The target was the molybdopterin synthase sulfur carrier subunit from a Bacteroidales bacterium: MIGKTKAALGYKKTMEINVLFFGVLADYAGVRRKHYTGIESYSDLKHRIFDDYPGIEHYTYKIAVNKTIINNDPVLRDGDELAFMPPFAGG

The starting binder was this nanobody: DVQLVESGGGLVQPGGSLRLSCAASESTISGDWMAWYRQGPGEQRELVAVITDDGLTFYADSVKGRFTISRDNAKNMVYLLMSNLRPEDTAVYYCNRFFGGPWGQGTQVTVSS

This is the structural model for those sequences.
């Protein structure tokens, strides 16, 4: 049985992301902003936020990336600003 | 309850500009997050722009770079400056509190060549 070697081929770029919390999310987190380093993806960022602020995942929210409101999970870039906002009443 | 009256709509050619106004009465809006929404023919009302109580702004991707929301708390007013208008911007535009409230009649914007 021959094992596979994949060493040295699998490094990942990481990102720095600024996170903003608004409204009830800021009240719950106890901070308005948090800087994250070493982020590999949005999923990674979410896990770190949930670890930092246990229970915050139960809030409903909308996301803006660099002040643009988005409806899908973002594709992050280094230096991005993510705002977590309370949901709007939308009519 | 707050009463909101939208105005400033009209017929404009593609590439044109309009400035919408939202006049609030019966309550002050200076402490509220305010927003503009729009509803096209046969469509659901959609969020266009948001301005927070302290002046931070957010936009739908479809209008970013073309629309600017602003407020004048002393006059109890919210504005939407629309530039480089396109046919797909045709809709009735409404302002409201971001977290909900009664709707006004809106103001019609029609972009047609």
């Amino acid at each position: 049985m021959i094992g596979k070697t994949k060493a040295a081929l699998g490094y990942k770029k990481t990102m720095e992301i600024n996170v903003l919390f608004f409204g009830v999310l800021a009240d719950y987190a106890g901070v308005r902003r948090k800087h994250y380093t070493g982020i590999e993806s949005y999923s990674d960022l979410k896990h770190r936020i949930f670890d930092d602020y246990p229970g915050i995942e139960h809030y409903t929210y909308k996301i803006a990336v660099n002040k643009t409101i988005i409806n899908n999970d973002p594709v992050l870039r280094d230096g991005d600003e993510l705002a977590f906002m309370p949901p709007f009443a939308g009519g | 309850d707050v009463q909101l009256v939208e105005s400033g709509g009209g017929l404009v050619q593609p590439g044109g500009s309009l400035r919408l106004s939202c006049a609030a009465s019966e309550s002050t809006i200076s402490g509220d997050w305010m927003a503009w929404y729009r509803q096209g023919p046969g469509e659901q009302r959609e969020l266009v722009a948001v301005i927070t109580d302290d002046g931070l702004t957010f936009y739908a991707d479809s209008v970013k770079g073309r629309f600017t929301i602003s407020r004048d708390n002393a006059k109890n007013m919210v504005y939407l400056l629309m530039s480089n208008l396109r046919p797909e911007d045709t809709a009735v535009y409404y302002c409201n509190r971001f977290f909900g409230g009664p709707w006004g009649q809106g103001t019609q914007v029609t972009v047609s060549s």

The site combined a largely hydrophobic patch on the target's strands (F22, A64, A83 and M85) with a loop from N66 to I69 and the tail from P86 to G91. I number each chain sequentially, without an antibody scheme. All structures and binding effects here were predicted from models of the interface, and none was measured.

In the nanobody's CDR2, F58 lay against the strand patch and the target's K67 and I69, while Y59 made backbone hydrogen bonds with that same pair. The nanobody's W33 and L56 rested on target F22, and its framework D61 and K64 met target T68. Its L47, F98, F99 and W103 engaged the tail. Each candidate swapped nanobody residues in the parent sequence, meaning the best design so far.

The first candidate, D53P+F58D, was predicted to bind worse. D53 had made no lasting contact, but F58 had covered the strand patch, and without them no reliable pose emerged. Burying a charged aspartate on a greasy surface would probably be costly, though the two swaps were not separated.

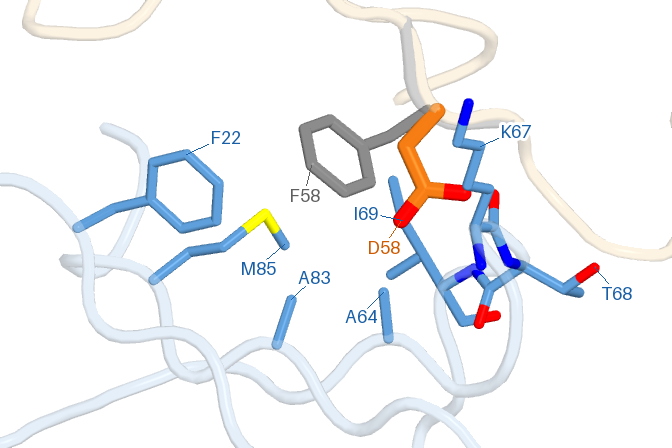
F58D overlaid on the parent's pose, with the old side chain in gray, the new one in orange and target residues, including F22, A83 and M85, in blue. These views use one predicted model apiece and draw its polar contacts as dashes; some don't hold up in repeat predictions, and the text doesn't count them.

F58N+F98L also ranked lower, and the model could not place it with confidence. Small, polar asparagine replaced the ring on the patch, while leucine replaced the ring that had met target F88. The loss could not be assigned to either alone.

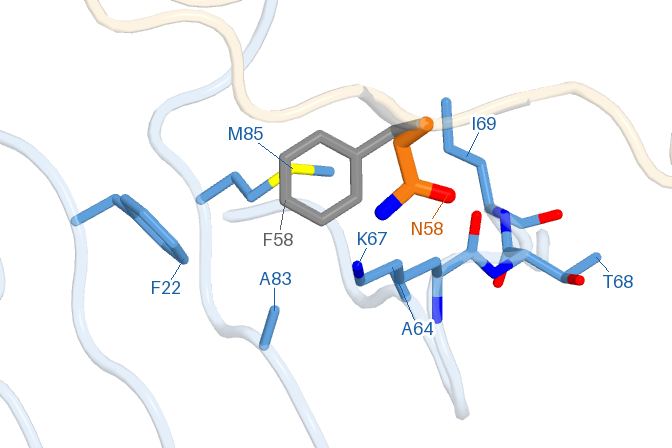
F58N overlaid on the parent's pose, near target F22, A64 and I69.

W33F+F58N was predicted to be damaging. Both original rings had leaned on target F22, and the candidate had no dependable pose. Shrinking one and making the other polar plausibly left too little hydrophobic surface to cover it.

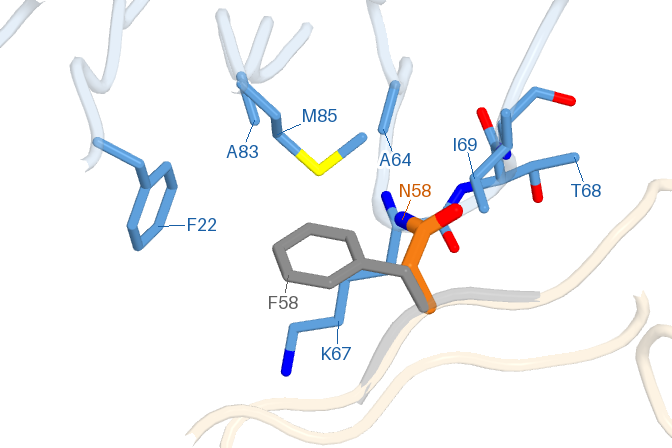
F58N on the parent's pose, beside target F22, A83 and M85.

With L56G+F58E, the modelled interface deteriorated. Glycine removed a side chain that had touched target F22, and glutamate brought a charge to the patch. Either might have explained why the docking became uncertain.

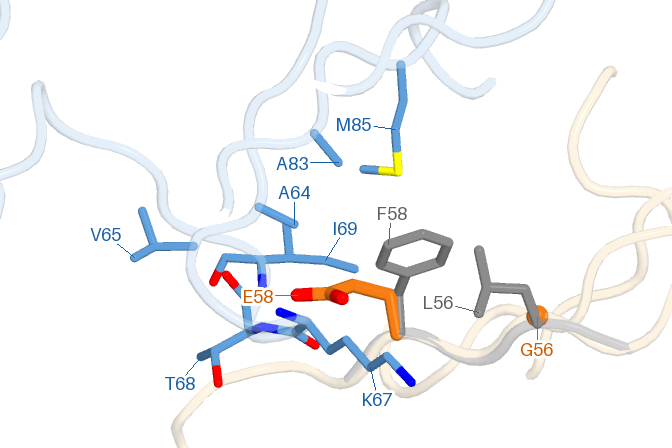
L56G+F58E superimposed on the parent's pose, with target A64, I69, A83 and M85.

F58V on its own was predicted to bind more weakly. Valine kept the position hydrophobic, yet no convincing pose remained. I inferred that size and shape mattered too, since a short, branched side chain could hardly span the target from F22 to I69 as the ring had.

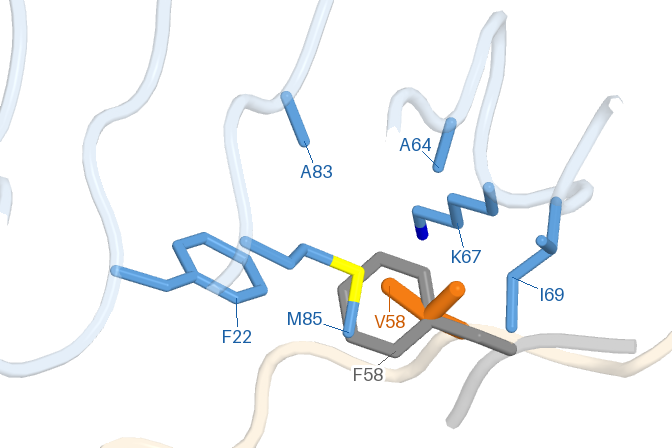
F58V among target F22, A64, I69 and M85.

L56E+F58D ranked below the parent sequence and found no settled placement. Two hydrophobic neighbours of target F22 had become acids, which would likely pay heavily for shedding water there.

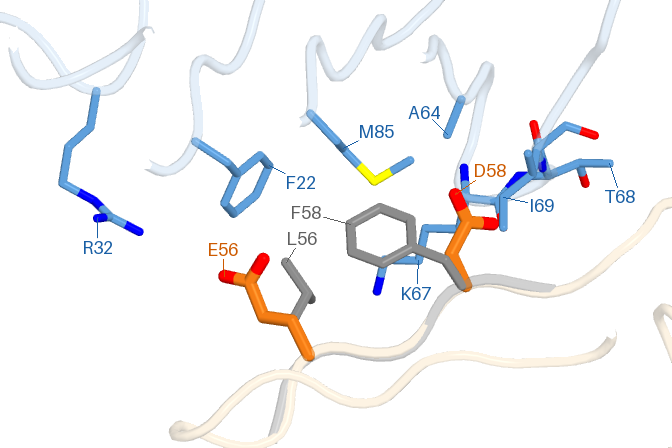
L56E+F58D overlaid on the parent's pose, near target F22, R32 and M85.

D53P+F99N was predicted to bind far more tightly. In CDR3, F99 had rested on target P86, whereas N99 lay against target Y61 and P87 and hydrogen-bonded to the P87 backbone. The pose shifted: the nanobody's F98 reached target Y61 and K62, its L47 reached K62, and its W103 left G91.

A small amide seemed well suited to the tail's exposed backbone. P53 made no steady contact, but proline could have stiffened CDR2, so neither swap earned sole credit. Both were carried forward as the new parent sequence.

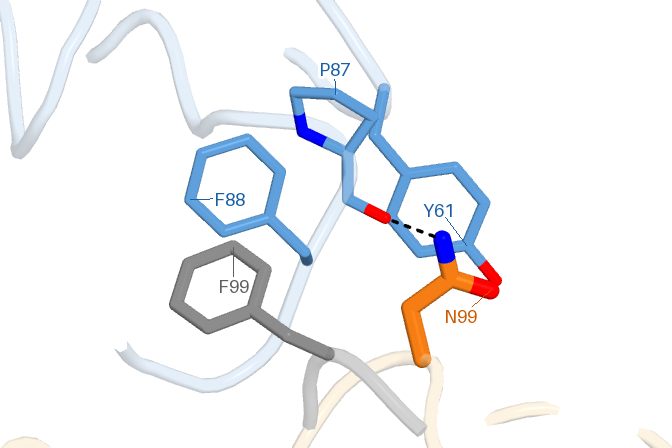
F99N with the old binder laid onto the new pose, beside target Y61, P87 and F88.

F58Y ranked far lower. Tyrosine touched the same target residues as phenylalanine, but the nanobody's F98 and N99 lost target Y61, and the hydrogen bond to P87 disappeared. Perhaps the added hydroxyl fitted the hydrophobic patch poorly and disturbed the binder's seating, although the local contacts did not show this.

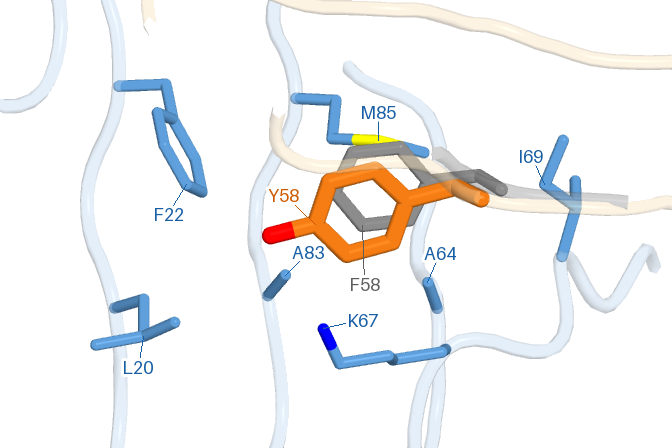
F58Y with target L20, F22, A64 and A83 around it.

F98D+N99F was predicted to bind worse. F98 had touched target Y61, K62 and M85 and made a backbone hydrogen bond with A89, while aspartate held no steady contact. The restored F99 met target P86 and F88 in place of Y61 and P87. The pose moved, bringing the nanobody's Y37 and L47 onto F88, but the new packing apparently did not repay the losses.

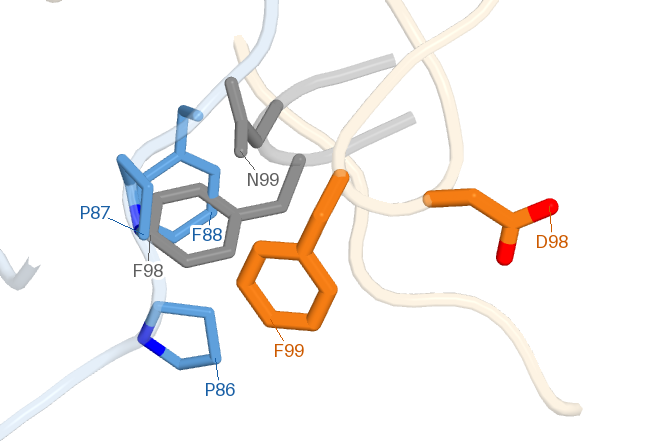
F98D+N99F with the old binder laid onto the new pose, near target P86, P87 and F88.

The modelled interface deteriorated with N99Y alone. Tyrosine spread along the target's tail from P86 to A89, but gave up asparagine's hold on Y61 and its backbone hydrogen bond. The nanobody's L47 and F98 also lost target K62 and Y61, respectively. The ring's bulk may have displaced its neighbours.

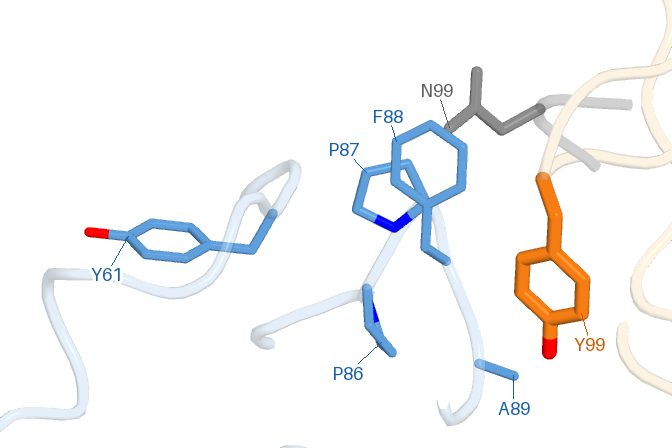
N99Y beside target Y61 and the stretch from P86 to A89.

Y59Q was predicted to be damaging. Glutamine kept the backbone hydrogen bonds with target K67 and I69, and the only contact lost was between the nanobody's N99 and target P87. That explained little, although the ring may have helped support the nanobody's own structure.

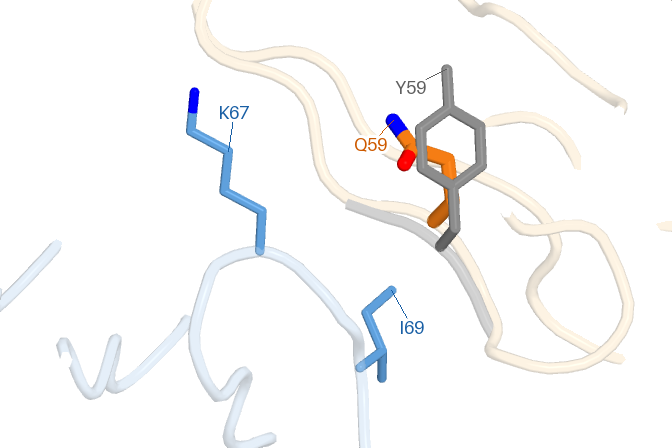
Y59Q next to target K67 and I69.

Y59F was predicted to be tolerated, ranking about level with the parent sequence, and was not carried forward. The same backbone hydrogen bonds persisted. Taken with the glutamine result, this suggested that the ring was useful and its hydroxyl dispensable.

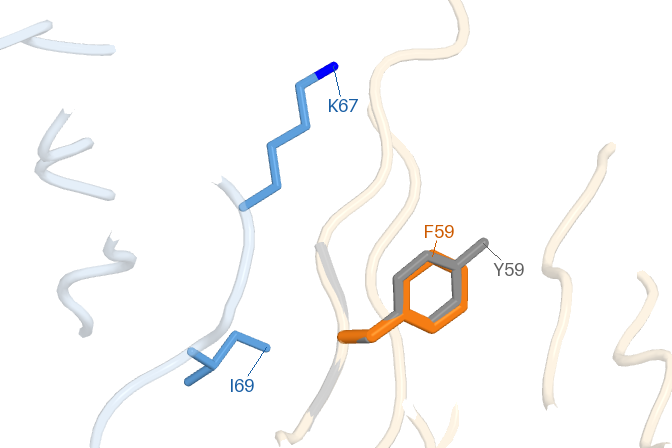
Y59F next to target K67 and I69.

With F98L, the modelled interface improved. Leucine left target Y61, K62 and M85 for P86 and F88, and kept the backbone hydrogen bond with A89. The nanobody's Y37 gained a hydrogen bond to the A89 backbone, and its L47 moved from K62 to F88. The smaller hydrophobic side chain probably let the tail settle against the framework, even though N99 lost target Y61 and its hydrogen bond to P87.

This swap had earlier accompanied F58N in a lower-ranking candidate, on a different parent sequence. Here it stood alone, and it was carried forward.

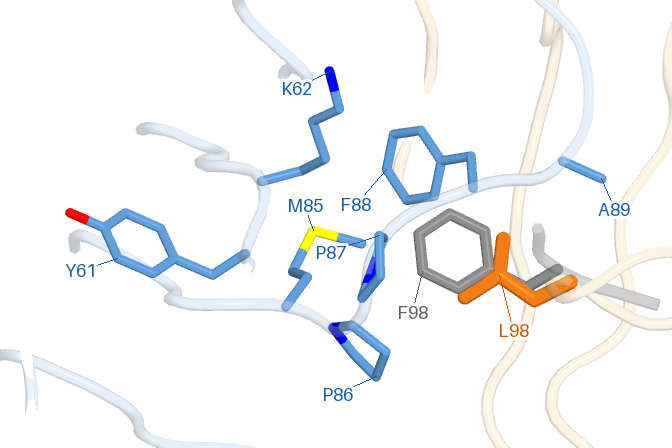
F98L with target Y61, K62 and the stretch from M85 to A89.

F58Y, tried on this new parent sequence, was predicted to bind far more weakly. Where phenylalanine had covered the strand patch, tyrosine yielded no trustworthy pose. A large penalty in both backgrounds strengthened the inference that the patch had no comfortable place for a hydroxyl.

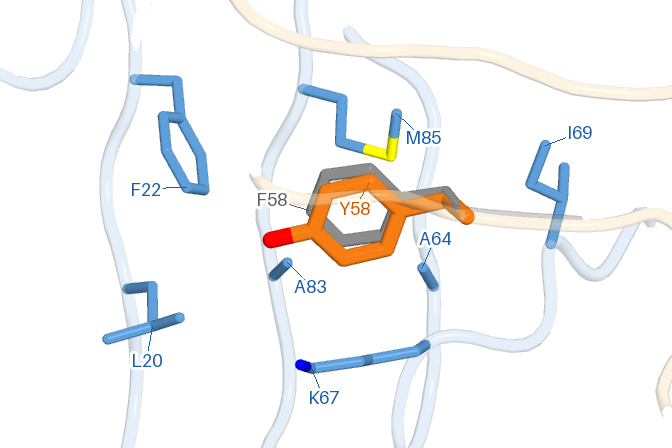
F58Y overlaid on the parent's pose, near target L20, F22 and A83.

L98M+N99W ranked much lower. Methionine kept target F88 and the A89 hydrogen bond but lost P86. N99 had only grazed the tail, whereas tryptophan lay on P86 and hydrogen-bonded to the P87 backbone. Meanwhile, the nanobody's W33 lost its contact with P86. Crowding around that proline was plausible, but neither swap was isolated, and regaining a hydrogen bond to P87 was not enough.

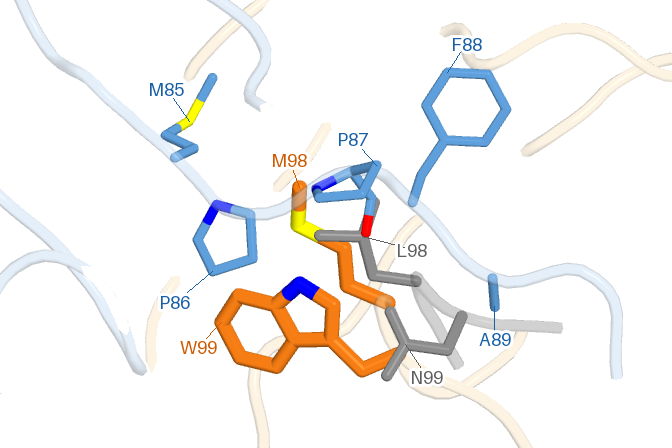
L98M+N99W along the target from M85 to A89.

G100Y was predicted to bind worse. Glycine had brushed target A89, and tyrosine found no stable partner. CDR3 may have needed glycine's flexibility or small size, but the contacts could not settle that.

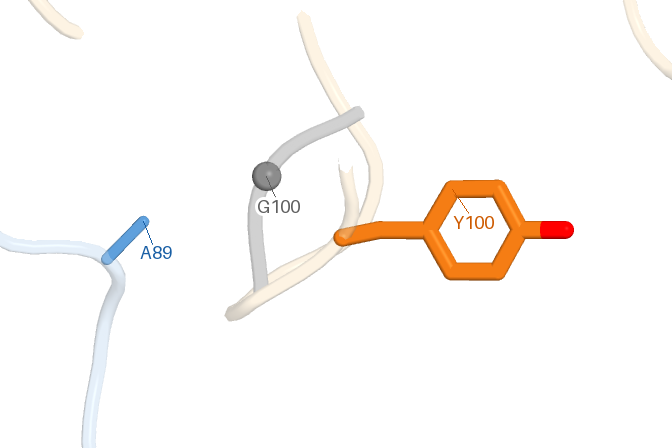
G100Y near target A89.

W33K was predicted to be severely damaging. In CDR1, the tryptophan had bridged target F22, M85 and P86, linking the patch to the tail, and with lysine the pose became unreliable. A flexible, charged chain was presumably a poor substitute for a broad ring on these nonpolar residues.

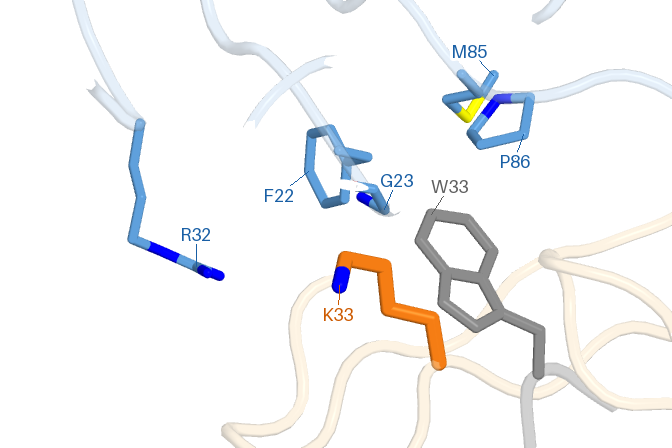
W33K beside target F22, M85 and P86.

The best design overall carried D53P+F98L+F99N: DVQLVESGGGLVQPGGSLRLSCAASESTISGDWMAWYRQGPGEQRELVAVITPDGLTFYADSVKGRFTISRDNAKNMVYLLMSNLRPEDTAVYYCNRLNGGPWGQGTQVTVSS

It was predicted to bind far better than the start, with moderate confidence in the modelled interface.

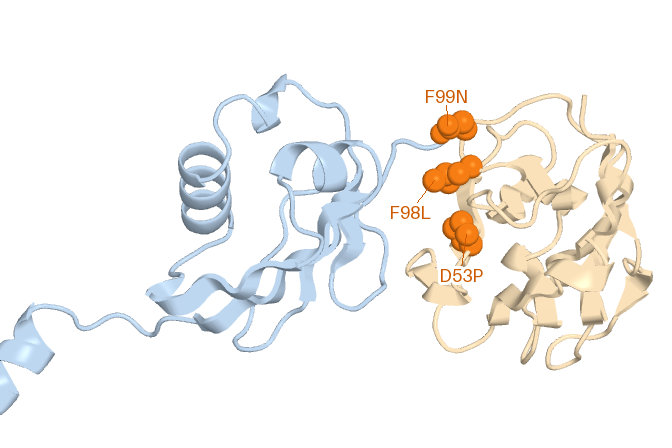
The whole final complex, with the target in pale blue, the binder in pale orange and the side chains that differ from the start as orange spheres.

So what did this target want from a binder? The predictions favored hydrophobic rings over its strand patch: phenylalanine at nanobody position 58 and tryptophan at 33, with L56 alongside on target F22. At the target's K67 to I69 loop, they favored backbone pairing from an aromatic residue at 59, while the nanobody's D61 and K64 stayed against target T68.

Along the tail, they favored leucine at nanobody position 98, packing on target P86 and F88 and pairing with the A89 backbone, supported by the framework's Y37 and L47. Small residues fared best next to it, with asparagine at 99 and glycine at 100. Proline at 53 came with the largest gain, though its own contribution remained unknown. The predictions argued against charge over the patch, against shrinking the nanobody's F58 or adding even a hydroxyl to it, and against bulky rings at 99 and 100.